User: The target is uroporphyrinogen-III synthase from Paracoccaceae.

Target sequence: MATQSRMPILLTRPQAQSERFAADLERARPGVAEIMISPLMAPDLVLRDVPAGPFSGVIFSSETGVEAALPFRASLPDLAYCVGDRTAAAAAAAGFRPVPAEGDAESMIRLIRGEAPAGRLIHLHGEDTRGDVAQRLTAAGIETVSVIAYRQVPQAMSAAAEVLLKGQGGVIVPLFSPRTASLFCAAYRAIGGKAPLGVVAMSKAVDANVDLPSVRMRKVALNPDAPSMRRAVVALIDAGPPG

Starting minibinder: MDFDESEYIKLANYNGDDYGPGEGGTLYYNIKTKEFYVRDMQLNLYPVDPENYDKMSDLEEIAEYLVENKEEVIEKLEAGETVIIDDLKIKFKR

A model of the two together, with the target as the first chain:
Amino acid sequence: MATQSRMPILLTRPQAQSERFAADLERARPGVAEIMISPLMAPDLVLRDVPAGPFSGVIFSSETGVEAALPFRASLPDLAYCVGDRTAAAAAAAGFRPVPAEGDAESMIRLIRGEAPAGRLIHLHGEDTRGDVAQRLTAAGIETVSVIAYRQVPQAMSAAAEVLLKGQGGVIVPLFSPRTASLFCAAYRAIGGKAPLGVVAMSKAVDANVDLPSVRMRKVALNPDAPSMRRAVVALIDAGPPG
Amino acid sequence: MDFDESEYIKLANYNGDDYGPGEGGTLYYNIKTKEFYVRDMQLNLYPVDPENYDKMSDLEEIAEYLVENKEEVIEKLEAGETVIIDDLKIKFKR
């Protein structure tokens, strides 16, 4: 039986992923630990103006694109072609009339071509290496304007996470990729972190990217999946604080 | 590189918001080369390898795992197993 305060868990993946992991952990082991979320990457919403219309429809390839559109909802048409069901649900919640495709760009292009909407479309999407969804639709006779609406940027730890990591109590840190592990280590060093760390890595490659002397406990999940990560986290909690 | 759908098995669509703010895409396996590929929302096709991680940052965890464990994952997929990496379930879909 545990006779000491349990170590908190610090989740550093993007907000939605962190919330899902936290919810699943709470469901599996209610009240097992305090969970703090401090994403190290977040979207930066960069849409400032909607190009002159009229537009017959908007295209969303992500929930983040829908979020970026919210301040401009009144300037955008109701019809929203969405890459898949989750994006369509977000669009509906934002007051659009969504039409979902089957989860990929090809299915979305097929859907739009099959409906053959009159007028121009606008695609609000993230900053990335250029492909040509808008170009392919335009070449097929459906004029489509491509607009960058958000970009992915690094984000500093929250003030609460800094306090936690500068303290003396142990902190459990689940890490899911070598890049995320490297970002965490850099952030930990930058704030002058002192907390003893219990690291749970999704794989040996992830574990190998954690090069902090403050790591006192390490565990690699048996399988590279969320249930195995949760079990490894619980195992570290049950073992007790490293000191 | 050319996309001949007959040479690829679709493994999964991935939602960019699930793995990082991004637009998502589709994970494929090429039957002939025995390599994994990502086709992004802009229809670009990239092999899953370390030099392309910046092209698939919204699938980073899965891409790095696939590189490190390629032969084991292929063996399981060829045996008809579903492989789960993080939250993503992949299997040969026909």

All structures and binding effects here are computed, and none has been tested by experiment.

What happens if the first round changes binder glutamate 23 to aspartate and glutamate 61 to serine?

Model: Loop residue Glu23 hydrogen-bonds to target Ser61 and the Gly126 backbone and touches His125. Helical Glu61 forms a salt bridge with target Arg13 and lies against Phe176 and Ser177. The variant is predicted to bind more tightly and becomes the template, the design on which substitutions are made. Asp23 touches target Ser62 and hydrogen-bonds to Tyr150, while binder Ser61 hydrogen-bonds to target Arg13. Shorter side chains may fit better, but neither substitution can be credited alone.

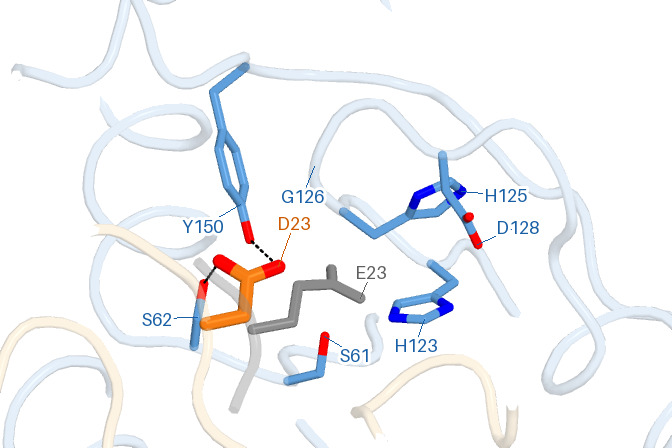
Glutamate 23 to aspartate near target Ser61, Ser62 and Tyr150, with the old side chain gray, the new one orange and target residues blue. In every panel, a dashed line is a polar contact in that particular model; the discussion ignores those that don't recur across predictions.

User: What about aspartate 86 to asparagine?

Model: Asp86, in a loop, forms a salt bridge with target Arg13, touches Met202 and shares a backbone hydrogen bond with Pro224. The predicted effect is negative, so the template stands. Asn86 keeps those partners but offers Arg13 only a neutral hydrogen bond, and the lost charge pairing is the likely cost.

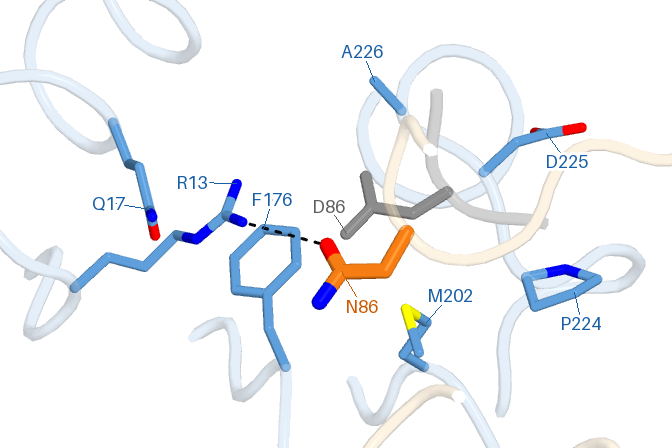
Aspartate 86 to asparagine beside target Arg13, Met202 and Pro224.

User: And glycine 16 to aspartate with tyrosine 65 to tryptophan?

Model: Loop residue Gly16 grazes target Arg86, and helical Tyr65 rests on target Pro224. This is expected to be a much weaker binder. It cannot be placed reliably on the target, so its contacts are unknown. The loop may need glycine's flexibility, or tryptophan may be too bulky.

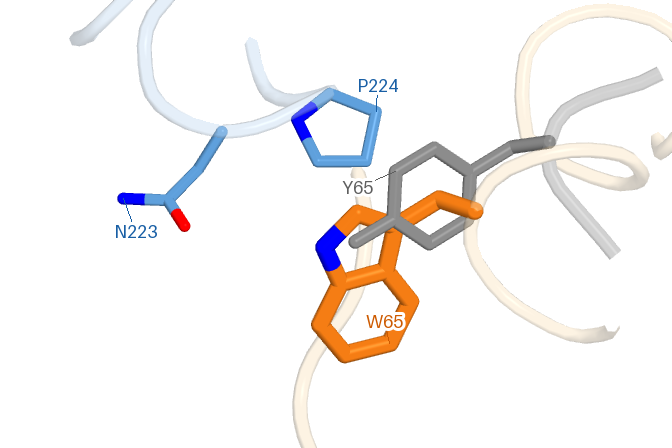
Tyrosine 65 to tryptophan near target Asn223 and Pro224.

User: How about lysine 10 to arginine, glycine 22 to leucine and aspartate 23 to serine?

Model: Lys10, on the first strand, pairs with target Asp104. Gly22 brushes target Gln152, and Asp23 meets target Ser62 and Tyr150. Together the substitutions are predicted to be very harmful, leaving no dependable bound arrangement. Leucine may strain the loop, or serine may lose aspartate's interactions, but the causes cannot be separated.

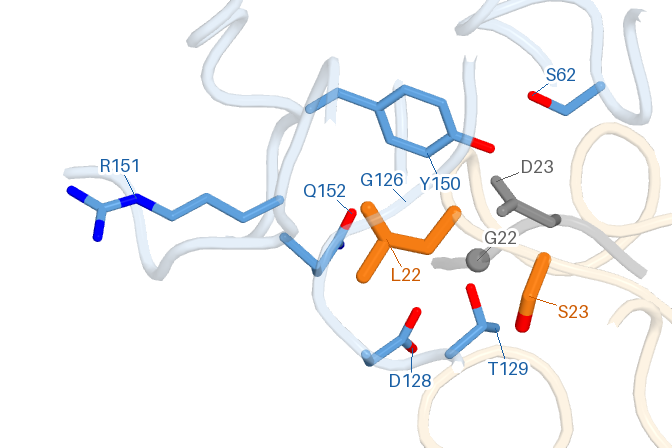
Aspartate 23 to serine and glycine 22 to leucine near target Ser62, Tyr150 and Gln152.

User: What if a round combines lysine 10 to glutamine, aspartate 17 to serine and aspartate 87 to serine?

Model: Lys10 has its salt bridge to target Asp104, while loop residues Asp17 and Asp87 touch target Pro14 and, faintly, Ala226, respectively. The variant is predicted to bind more weakly. Gln10 finds no lasting partner, the Ser17 backbone hydrogen-bonds to target Gln17, and Ser87 stays marginal. The missing salt bridge is a plausible cause, though it is not isolated.

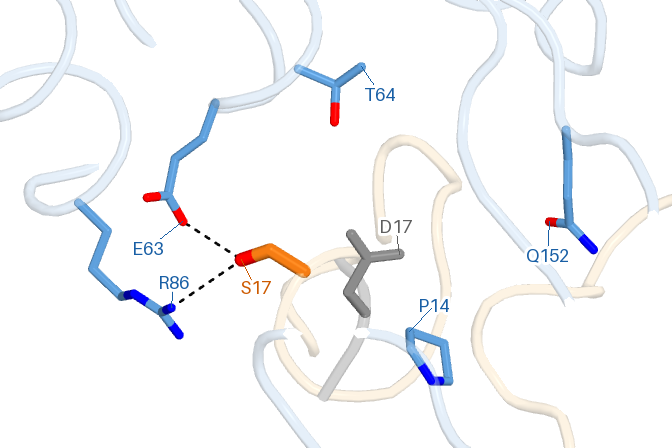
Aspartate 17 to serine near target Pro14, Glu63 and Thr64.

User: What do glutamine 42 to aspartate, glutamate 64 to valine and aspartate 86 to asparagine do together?

Model: Loop residue Gln42 lies against target Asp128 and Gly131, helical Glu64 touches target Pro178, and Asp86 pairs with target Arg13. The predicted effect is positive, and all three substitutions enter the template.

The binder shifts, and Asp42 hydrogen-bonds to the backbone of target Arg130, Gly131 and Asp132. A carboxylate suits a run of backbone NH groups, which may outweigh repulsion from Asp132. Val64 only skims the target, and Asn86 again hydrogen-bonds to Arg13. Since Asn86 alone is unfavorable in the earlier template, the gain probably comes from the other substitutions or the shift.

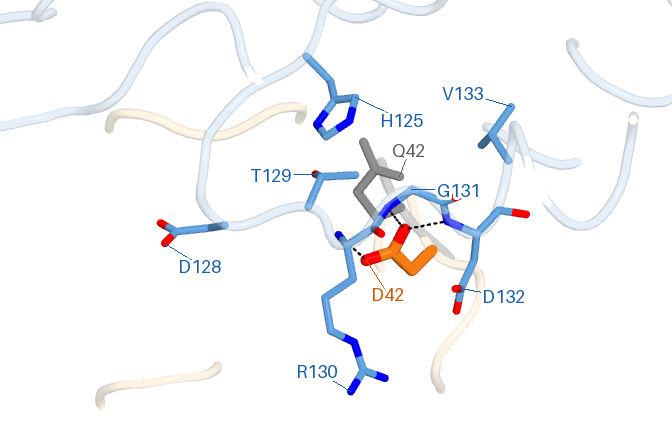
Glutamine 42 to aspartate beside target Arg130, Gly131 and Asp132.

User: And aspartate 18 to tyrosine?

Model: Asp18, in a loop, forms a salt bridge with target Arg86, and its backbone hydrogen-bonds to target Gln17. The substitution is predicted to be harmful. Tyr18 keeps the backbone bond and leans on target Arg20, which apparently does not repay the lost salt bridge.

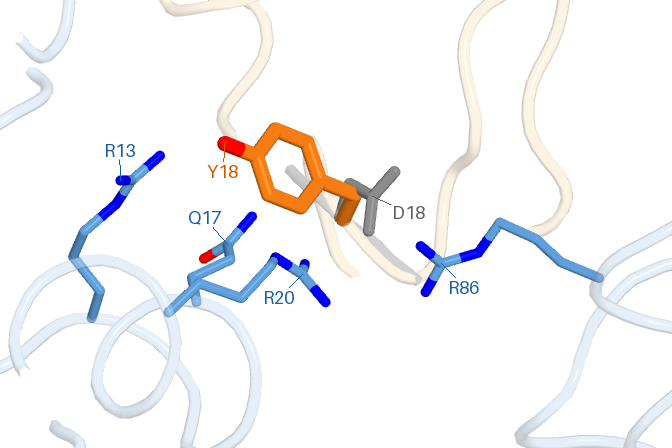
Aspartate 18 to tyrosine near target Gln17, Arg20 and Arg86.

User: What about changing aspartate 42 back to glutamine?

Model: Asp42 engages the target backbone from Arg130 to Asp132. The reversal is predicted to bind far more weakly. Gln42 hydrogen-bonds to target Thr129 and the backbone of Gly131 and Asp132, but the bond to Arg130 disappears, and binder Met41 loses target Thr129 and Val133. This single substitution shows that Asp42 matters in this template, probably because a short, charged side chain fits the target loop better.

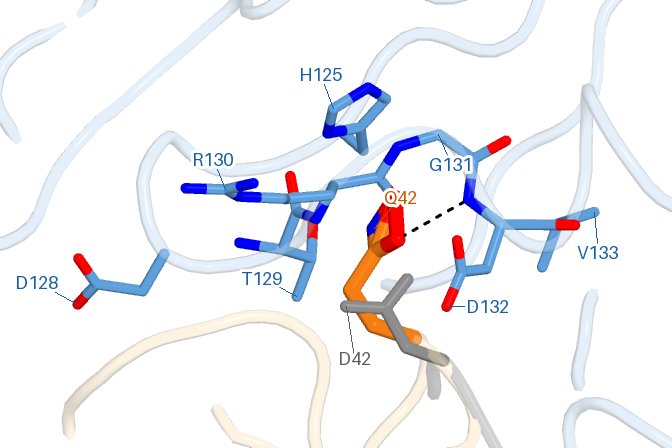
Aspartate 42 to glutamine beside target Thr129, Arg130, Gly131 and Asp132.

User: And aspartate 42 to glutamine together with aspartate 87 to asparagine?

Model: Asp42 holds that same loop, while Asp87 only just reaches target Ala226. The predicted effect is strongly negative. The binder moves, Gln42 makes only glancing contacts, Asn87 has no consistent partner, and binder Asp17 loses its bonds to the backbone of target Glu63 and Thr64. Losing Asp42 could suffice to explain this, so the part played by Asn87 is unclear.

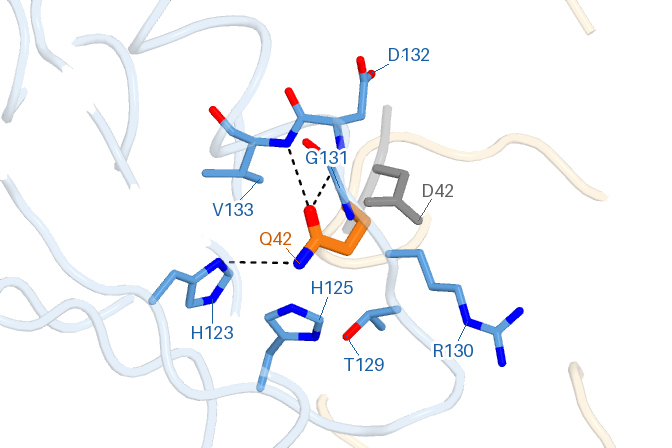
Aspartate 42 to glutamine near target His125, Arg130 and Asp132.

User: How does proline 21 to lysine fare?

Model: Pro21, in a loop, lightly brushes target Asp128. The variant is expected to be a stronger binder and becomes the template. Lys21 merely grazes target Gln152, so the contacts do not explain the gain. Removing proline might let the loop carrying binder Asp23 settle more comfortably.

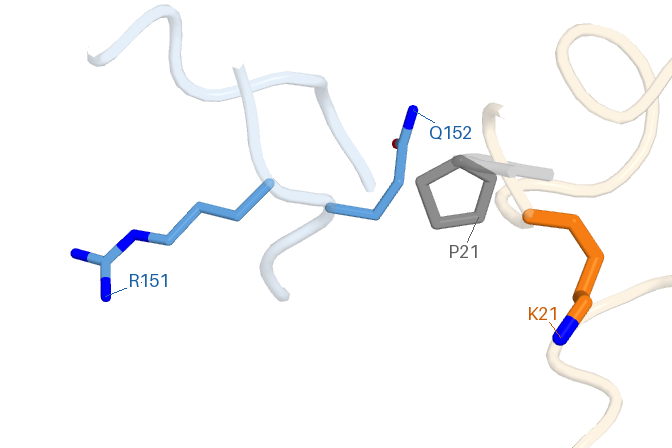
Proline 21 to lysine near target Arg151 and Gln152.

User: What about arginine 39 to proline, leucine 43 to glycine and glutamate 60 to tyrosine?

Model: Strand residues Arg39 and Leu43 share a target patch: Arg39 pairs with Glu106, and Leu43 rests against Ala105, Glu106 and Arg136. Helical Glu60 touches target Pro178. This combination is predicted to be severely harmful, and no trustworthy complex emerges. Proline and glycine remove those side chain interactions and tend to destabilize strands, although Tyr60 may also contribute.

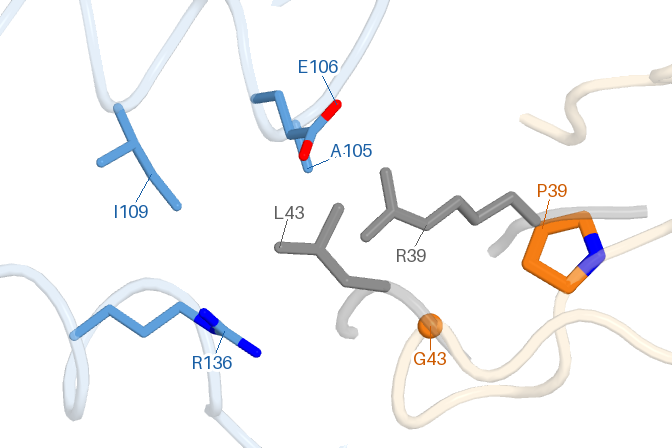
Leucine 43 to glycine and arginine 39 to proline, overlaid on the template's pose near target Ala105, Glu106 and Arg136.

User: What does aspartate 23 to proline do?

Model: In the current template, Asp23 hydrogen-bonds to target Ser61, Thr129, Tyr150 and the Gly126 backbone, and touches His125. The variant is predicted to bind much more weakly. Pro23 simply rests on target Thr129. Having neither a polar side chain nor a backbone NH, proline cannot rebuild that network, which likely explains the loss.

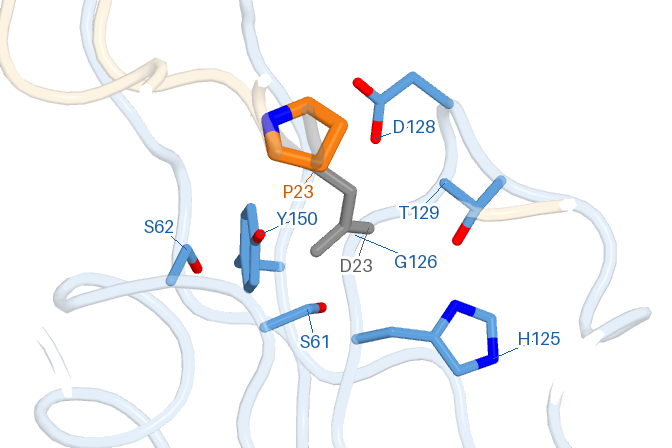
Aspartate 23 to proline among target Ser61, Gly126, Thr129 and Tyr150.

User: And isoleucine 84 to lysine?

Model: Ile84, on a strand, lies against target Asp225. The predicted effect is negative. Despite its opposite charge, Lys84 forms no stable contact with that aspartate or any other target residue. Branched isoleucine probably supports the strand and its packing better than flexible lysine.

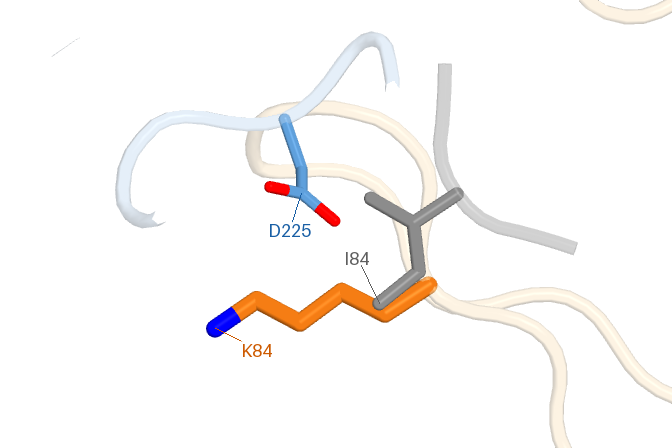
Isoleucine 84 to lysine near target Asp225.

User: How about glutamate 60 to lysine?

Model: Glu60 sits against target Pro178, next to Arg179. A far weaker binder is expected, with no reliable placement from which to read contacts. Repulsion from target Arg179 is a reasonable inference, since Glu60 forms a salt bridge with it in the starting design.

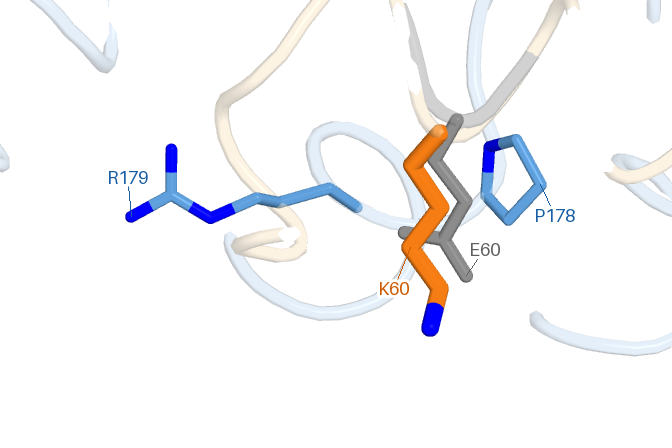
Glutamate 60 to lysine, overlaid on the template's pose near target Pro178 and Arg179.

User: What happens with glycine 20 to proline, aspartate 42 to proline and serine 61 to asparagine?

Model: Loop residue Gly20 skims target Gln152, Asp42 bonds to the target backbone around Gly131, and binder Ser61 touches target Ser177. The set is predicted to be very harmful, and the binder's position becomes uncertain. Proline cannot reproduce the hydrogen bonds of Asp42, a likely cause, though the other substitutions may add to the damage.

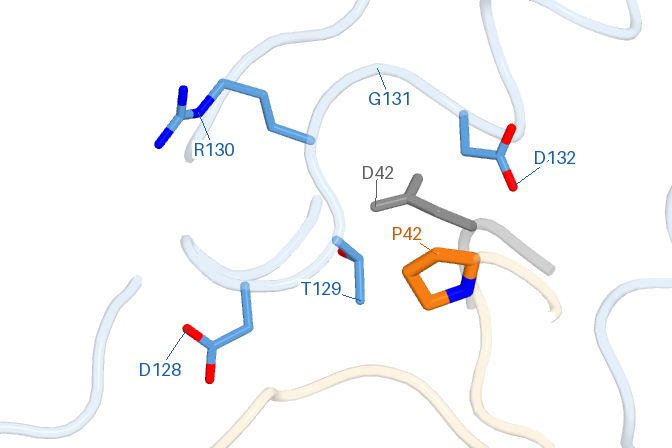
Aspartate 42 to proline near target Arg130, Gly131 and Asp132.

User: Which design is best overall, and what does this target want from a binder?

Model: The best is the last template: MDFDESEYIKLANYNGDDYGKGDGGTLYYNIKTKEFYVRDMDLNLYPVDPENYDKMSDLESIAVYLVENKEEVIEKLEAGETVIINDLKIKFKR

It carries proline 21 to lysine, glutamate 23 to aspartate, glutamine 42 to aspartate, glutamate 61 to serine, glutamate 64 to valine and aspartate 86 to asparagine. It is predicted to bind far more tightly than the starting design, with a confidently modeled interface.

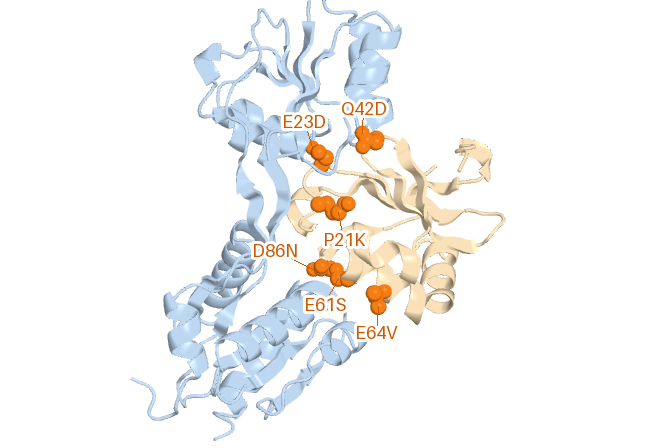
The whole final complex, with the target pale blue, the binder pale orange and side chains that differ from the start as orange spheres.

The predictions most clearly favor short, acidic side chains at binder positions 23 and 42. Asp23 bonds into the polar site around target Ser61 and Tyr150, while Asp42 meets the target backbone from Arg130 to Asp132.

Around them, the models favor complementary charges: binder Lys10 and Arg39 pair with target Asp104 and Glu106, binder Asp18 with target Arg20 and Arg86, and binder Asp87 with target Arg13. Binder Met41, Leu43, Tyr65 and Ile84 supply nonpolar packing, though only Ile84 among these is examined alone. Lysine is preferred to proline at binder position 21, for uncertain reasons.

In the binder, the predictions argue against proline at 23, glutamine at 42, tyrosine at 18 and lysine at 60 or 84. Replacing loop glycines or putting proline or glycine into the contacting strands also looks risky, but that evidence comes only from combined substitutions.